# A nanobody against a bacterial DUF2203 protein

A histidine on one of the target's helices sits in the middle of this site, touched by two of the nanobody's loops. Nearby lie a hydrophobic patch, short strands and an arginine-rich N-terminal tail. The target is a bacterial DUF2203 domain-containing protein. Every structure and binding outcome here is a computer prediction, and none has been measured.

Target sequence: MRRRRRKPFQRYFTVAEANALIPELQKQILRLQAMLERLREEYGEKAQQVFQLEQRNGHPPEWEPSSVAEAIHKAVDELHTMGVILRDVEYGIVDFPHLRDGREVFLCWKLGEERVRYWHELNTGFNARKPLTEE

Starting nanobody: EVQLVESGGGTVQPGGSLRLSCEVSGTDRDIYGMGWDRQAPGKQRELVATIYTWGLIKYADSVKGRFAISRDKDKNTVYLEMNNLKPEDTAVYYCDVTLITGNPAEKERSWGQGTQVTVSS

A model of the two together, with the target as the first chain:
């Protein structure tokens, strides 16, 4: 059966390119985790509440309860601008578009791992990842 | 194309509860977020709740503490538990999904057909 062709990713990473990003990814993910913890403390564990801030062309107000949430969204957008996909901020899971023998896959890295050592199929996730050295 | 199948709407008395469901299918794109908007007669469409797959949940102030959004990662399904419903919650509720394009910094948003929720005595 022929699959519908998806639009290609704008960027594909080699293992070396993905590894080169790890120091910046660790810094940004730890920062994101700290911001999320601050949001939880400010609004309680039951209510991770953030309003939509952009309704028109305006900047967000100078002060408002959701300013931490806006900073979080901006930080996630910055990660995505690198061409990576943040999958889970709590465990620090990031996927990198990658070509493996001409097929689109994701390289997968988790906060705390020294290097990128795993990959998985596009329609799967972290729990299905396989070692890069698999024959 | 993207298919959004909503269910769970209906009529309830004030103080009642409803559970909305929406299943997203027909796409190979990664999901960035899933959520619910609503539009009451004579009002603009407004965000009700959004769950971002990387871990943030948003609610409108008007539903804080009464509504709970959740998802089933295995089925690409989003739920909205609506409790202590009030007449002002009467609206058409639309499921929405935000998909990551080939450029993860660019997103595409799609909407369902909507399901009616009516809160009246």

Numbering runs sequentially along each chain, without an antibody scheme. Each mutant is built from the incumbent, the best design so far, and compared with it. Its changes, always in the binder, carry forward only if it takes the incumbent's place.

## The CDR loops around the target's His80

What does I100P do in CDR3, where Ile100 only grazes the target's His80 and Ile85? Predicted affinity falls sharply, and no reliable binding mode emerges. With so little contact to lose, the likely cause is proline's rigid ring distorting the loop at this position.

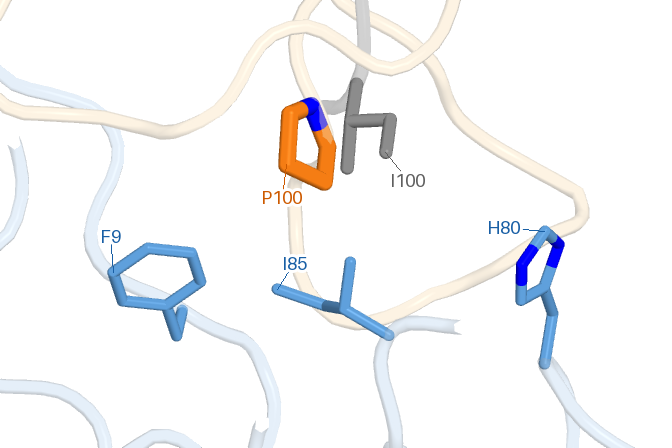
I100P, with the old side chain gray, the new one orange, and target Phe9, His80 and Ile85 blue. Each close-up shows one of several predicted models, with close polar atoms joined by dashes; the discussion ignores those that don't recur across predictions.

How does G26S/D30E/L56Q fare? Gly26 has no lasting contact, Asp30 forms salt bridges with target Arg6 and Arg87, and Leu56 rests against target His73. The mutant is predicted to bind far worse and cannot be placed with confidence. Glutamate keeps the charge, so its extra length or either other change may be responsible.

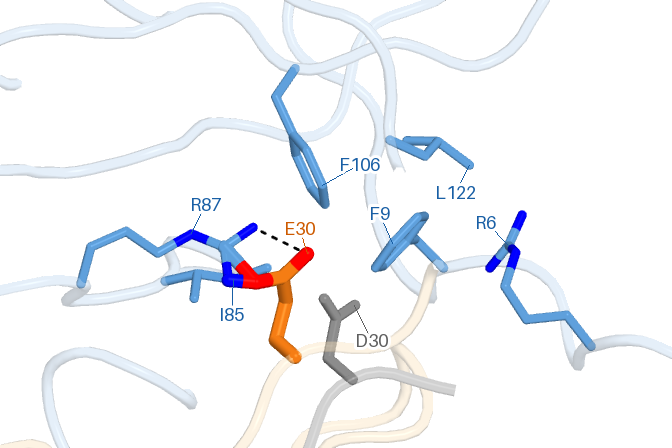
D30E near target Arg6, Ile85 and Arg87.

What happens in CDR2 with T53W/G55L? Thr53 brushes target Arg87, and Gly55 makes no persistent contact. The modelled interaction gets much weaker, leaving no trustworthy complex. Large side chains on both sides of the binder's Trp54 could crowd the turn that presents it.

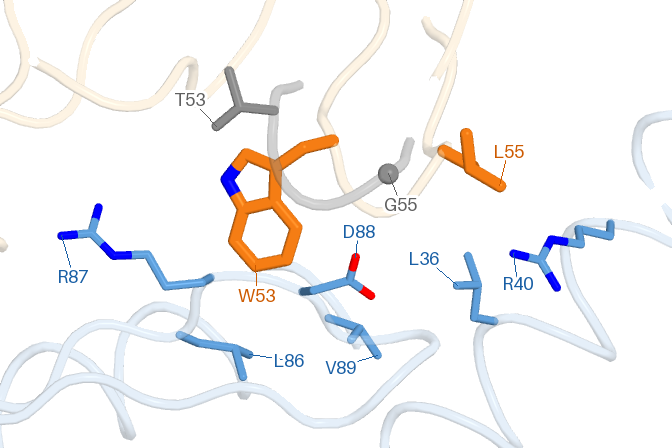
T53W/G55L near target Leu36, Leu86, Arg87 and Val89.

What about D30F/K58H, which replaces the partner of target Arg6 and Arg87, along with a lysine that skims target Phe51 and Gln52? This mutant comes out behind in the prediction. The nanobody repositions, with Phe30 lying against target Ile85 and Arg87 and His58 making no regular contact. Aromatic packing may be a poor substitute for the salt bridges.

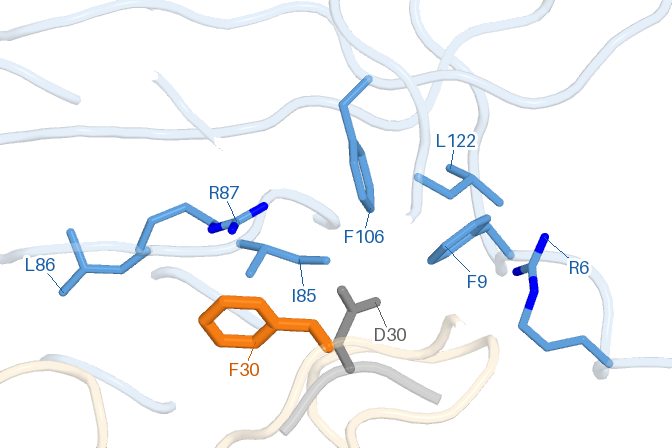
D30F near target Arg6, Ile85 and Arg87.

What is the effect of D30Y/G102S/K107N? Besides Asp30 and its arginine contacts, it alters Gly102, whose backbone pairs with target Gln10, and Lys107, which forms a salt bridge with target Asp77 and a hydrogen bond with target His80. Predicted affinity falls steeply, and the placement is uncertain. Removing charged partners from two loops at once is a plausible cause.

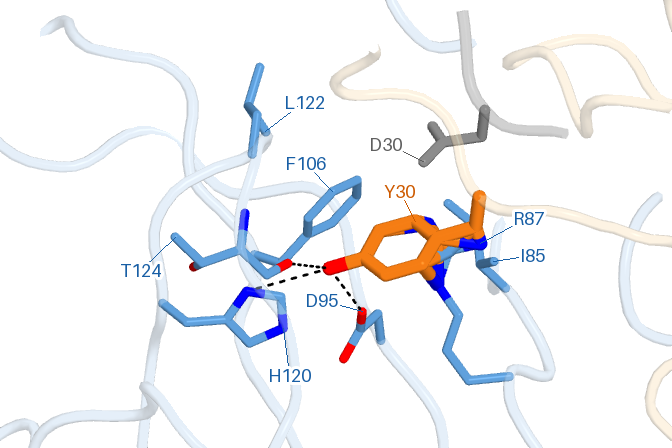
D30Y near target Ile85, Arg87 and Phe106.

Where does R29K/W54F/A105I land? Arg29 lightly meets target Arg6 and Lys7, and Ala105 touches target Thr81. Trp54 nestles among target Ile72, His73, Val76 and Leu86, with its backbone bonded to target Val89. The mutant comes out far behind in the prediction, without a dependable complex. Phenylalanine may underfill the patch, though the other changes could also contribute.

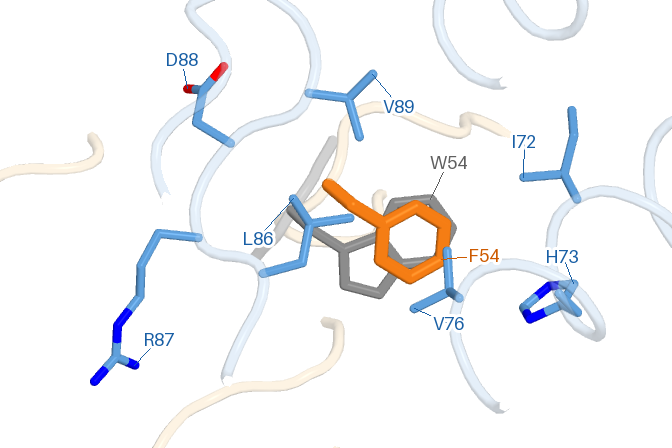
W54F among target Ile72, His73, Val76, Leu86 and Val89.

## The loop tips and the helix face

How does the interface respond to D28E/N103G? Asp28 just reaches target Arg4 and Arg6, while Asn103 lies against target Gln10 and hydrogen-bonds to it. The modelled interaction gets far weaker, with no convincing arrangement. Glycine removes the amide and adds flexibility, which could unsettle CDR3, but its effect cannot be separated from that of D28E.

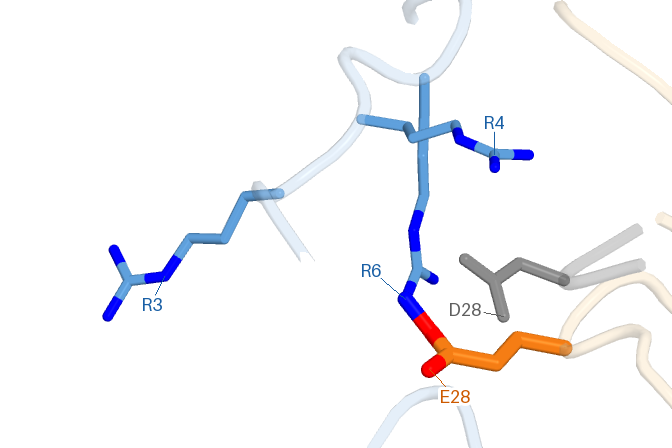
D28E beside target Arg3, Arg4 and Arg6.

What follows from D30R/Y52I/P104L? Asp30 pairs with the target's arginines, and Tyr52 leans on target His73. Pro104 fits against target His80, Gly83 and Ile85, and its backbone bonds to that histidine. The mutant is predicted to bind much worse, and its position is unresolved. Arg30 would bring like charges together, and Leu104 would give up proline's compact shape.

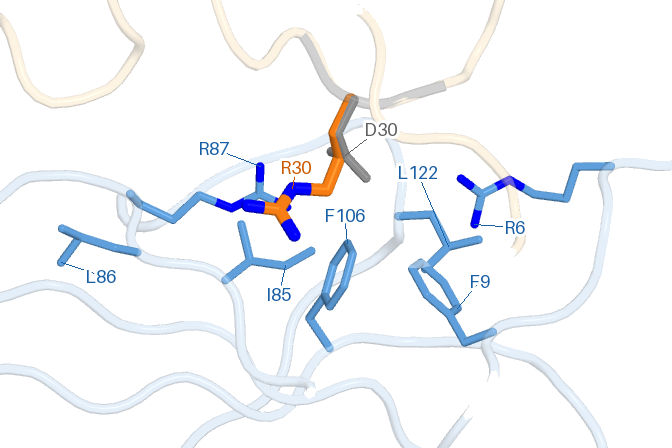
D30R, overlaid on the earlier design's pose, near target Arg6 and Arg87.

What does Y32M/Y52F do, given that Tyr32 sits against target His80 and Tyr52 against target His73? Predicted affinity falls a long way, and no reliable complex forms. Both hydroxyls and one ring are gone, which suggests that these histidines suit a flat partner able to hydrogen-bond, though neither change is tested alone.

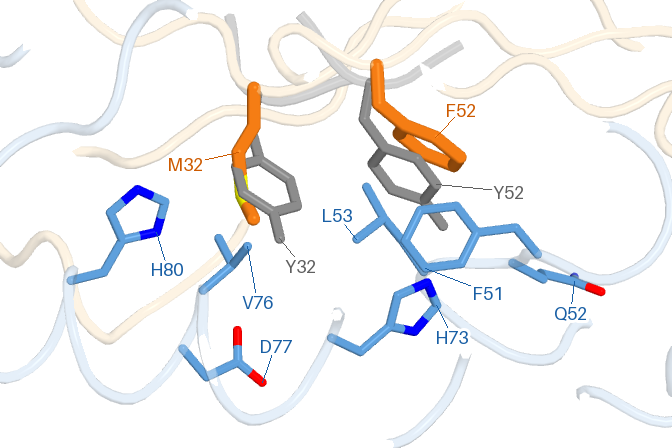
Y32M/Y52F near target His73, Val76, Asp77 and His80.

How does T53S/E106D compare, when Thr53 only brushes target Arg87 and Glu106 has no lasting partner? It is predicted to bind worse. Ser53 keeps the faint contact and Asp106 gains none, so the contacts do not explain the result.

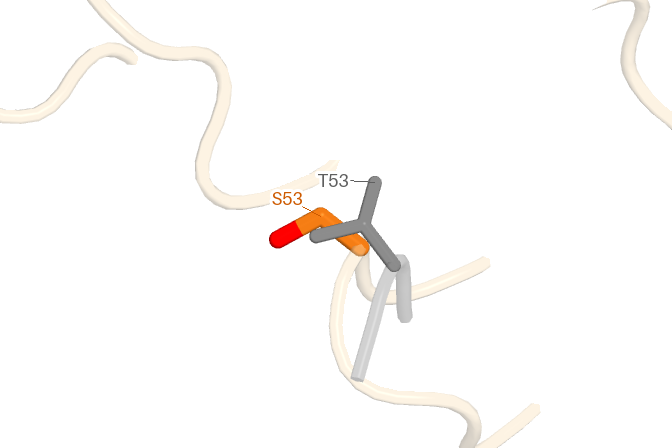
T53S, with no target residue close enough to be drawn.

And Y52L/Y59T/P104Q? Tyr52 contacts target His73, Tyr59 grazes target Val50 and Phe51, and Pro104 meets target His80, Gly83 and Ile85. The modelled interaction gets much weaker, and the nanobody finds no credible placement. Tyr52 and Pro104 are again replaced together, so either or both may matter.

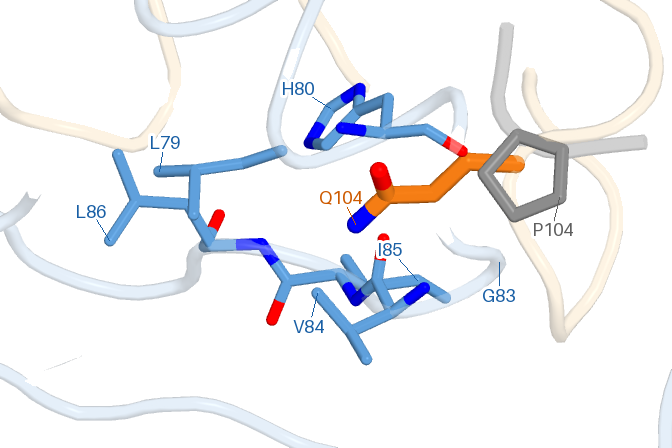
P104Q, overlaid on the earlier design's pose, near target His80, Gly83 and Ile85.

## The basic tail and the hydrophobic patch

What does R29D do in CDR1, where Arg29 lightly touches target Arg6 and Lys7? Predicted affinity rises, and this mutant becomes the incumbent. Asp29 forms a salt bridge with target Arg4. The binder's Glu1 and Gly26 gain backbone bonds to target Arg2 and Arg4 respectively, and its Gln3 meets target Met1. Reversing the charge probably turns repulsion into attraction, drawing the tail along the nanobody.

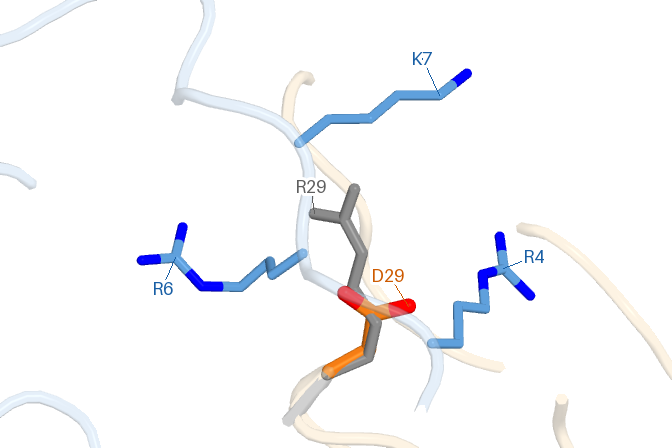
R29D beside target Arg4, Arg6 and Lys7.

What comes of D30Q/N103Q, with Asp30 now bridging to target Arg87 and Asn103 bonded to target Gln10? The mutant comes out far behind in the prediction. Gln30 bonds to target His80 and touches target Ile85, while Gln103 still touches Gln10 but has no hydrogen bond to it. The binder's Asp28 and Lys107 lose their bonds to target Arg4 and His80 respectively. Charge at 30 and a short amide at 103 may both matter.

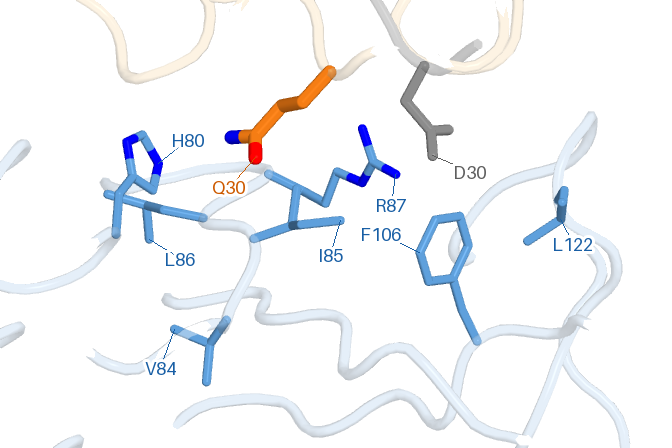
D30Q near target His80, Ile85 and Arg87.

How does W54V perform, replacing a ring that now contacts target Ile72, Val76, Leu86 and Val89 and whose backbone bonds to Val89? The modelled interaction gets weaker. Valine reaches only Leu86 and Val89 and loses the backbone bond, and the binder's Asp28 again lets go of target Arg4. The patch seems to need a side chain broad enough to span it.

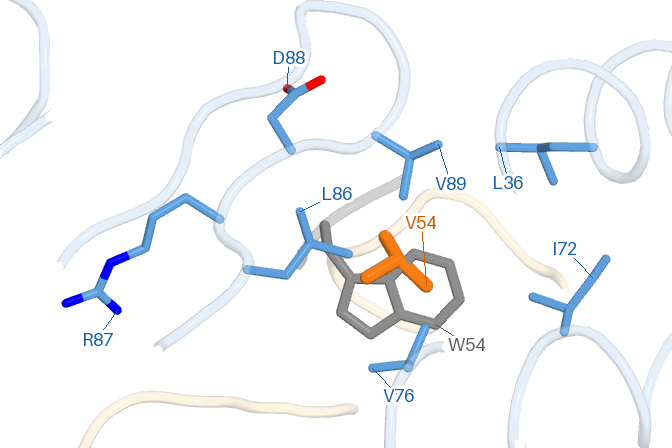
W54V among target Ile72, Val76, Leu86 and Val89.

What is the result of L56V/Y59S/G102T? Leu56 now skims target Leu36, Leu39 and Ala69, Tyr59 rests on target Gln48, and Gly102 pairs with the backbone of target Gln10. This mutant is predicted to bind far worse. The nanobody moves, with Val56 still marginal and Ser59 out of contact. Thr102 keeps the Gln10 bond, touches target Arg6 through Phe9 and bonds to the backbone of Pro8, while the binder's Tyr32 bonds to target Asp77. However, Glu1, Gln3 and Gly26 release the target's tail, a loss that may outweigh those gains.

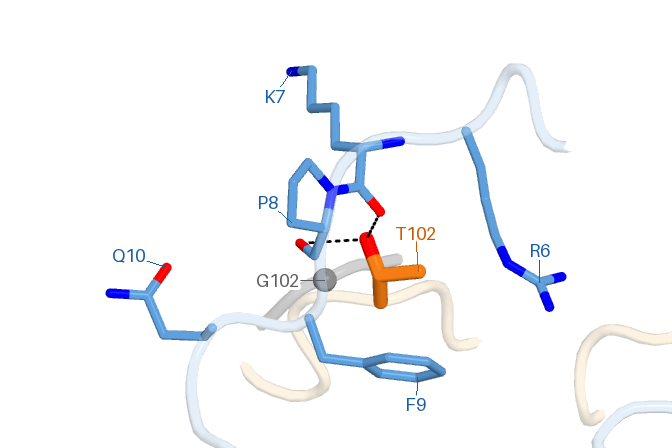
G102T alongside target Arg6, Lys7, Pro8, Phe9 and Gln10.

What does E108Y do to a CDR3 residue that forms salt bridges with target Arg4 and Lys7? Predicted affinity falls. Tyr108 finds no stable partner, and the tail contacts of the binder's Glu1, Gln3 and Gly26 vanish too. The glutamate's charge probably helps hold the whole tail in place.

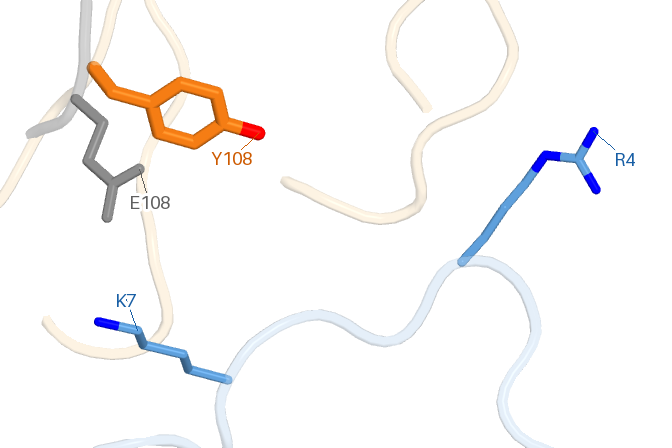
E108Y near target Arg4 and Lys7.

## The flanks of CDR2 and CDR3

How about K58L/E106V, at positions where neither residue keeps a target contact in the incumbent? The mutant comes out ahead in the prediction and takes over as incumbent. Leu58 settles against target Trp63, the binder's framework Leu47 meets target Pro61, and Val106 stays out of contact. Added hydrophobic packing is a plausible reason, although E106V may contribute indirectly.

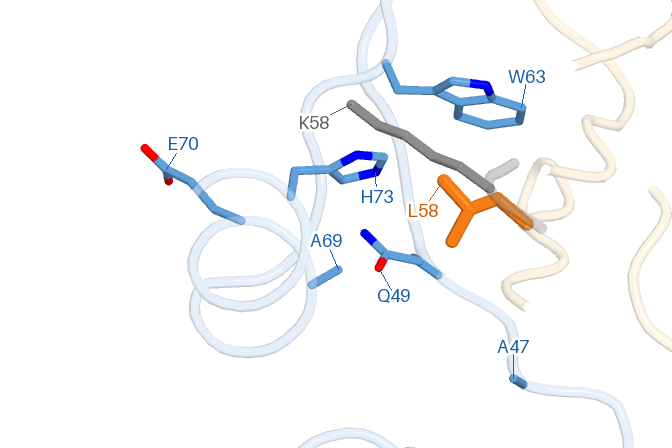
K58L near target Ala47, Trp63 and Ala69.

What does G33S/Y59F/T101P bring? Gly33 has no regular contact, Tyr59 now grazes target Gln48, Gln49 and Trp63, and Thr101 brushes target Phe9. The modelled interaction gets stronger, and these changes are kept. Pro101 lies against target Lys7 and forms a backbone bond with it, Phe59 skims target Phe51, and Ser33 has no partner. The new contacts of Leu47 and Leu58 disappear, as does Gly102's bond to target Gln10. Proline here may shape CDR3 to fit the tail, but no single change can be credited.

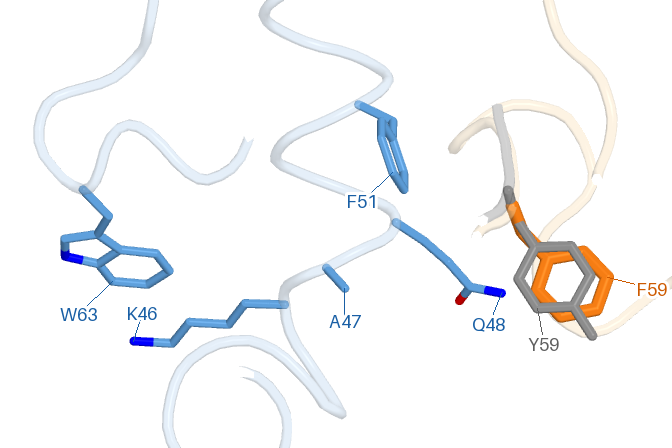
Y59F near target Gln48, Phe51 and Trp63.

## What this target wants from a binder

That last mutant is the best overall. It carries R29D/G33S/K58L/Y59F/T101P/E106V and is predicted to bind far better than the starting nanobody, with a confidently modelled interface.

Final nanobody: EVQLVESGGGTVQPGGSLRLSCEVSGTDDDIYSMGWDRQAPGKQRELVATIYTWGLILFADSVKGRFAISRDKDKNTVYLEMNNLKPEDTAVYYCDVTLIPGNPAVKERSWGQGTQVTVSS

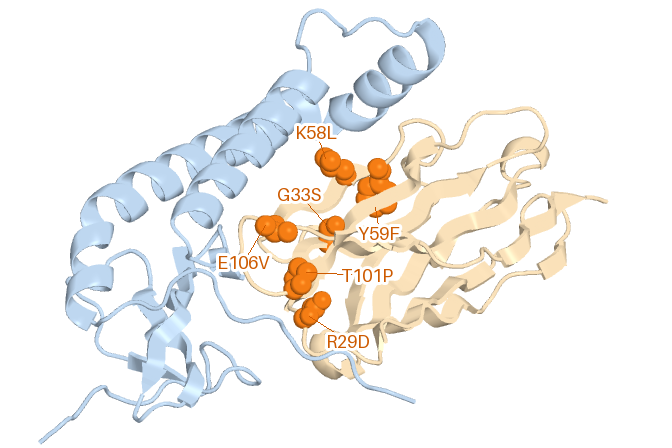
The final complex, with the target pale blue, the binder pale orange and side chains that differ from the start as orange spheres.

The predictions favor acidic side chains facing the target's basic residues. In the final design, the binder's Asp28 pairs with target Arg3, Asp29 with Arg4, Asp30 with Arg87, and Glu108 with Arg4 and Lys7. Single changes support the charges at 29 and 108. Every mutant replacing Asp30 falls behind in the prediction, though each carries other changes too.

They also favor a large aromatic at binder position 54, covering target Ile72, Val76, Leu86 and Val89. Around the target's histidines, the favored arrangement keeps Tyr52 at His73, and Tyr32, Pro104 and Lys107 at His80, with the lysine also reaching target Asp77. The binder's short Asn103 suits target Gln10, while Leu58 ends up against target Phe51 and Pro101 against target Lys7. Evidence for these last positions comes from combined changes.

The predictions argue against proline at 100, bulky residues on both sides of Trp54, a small side chain at 54, and positive charge at 29 or loss of negative charge at 108, where the binder faces the target's arginine-rich tail.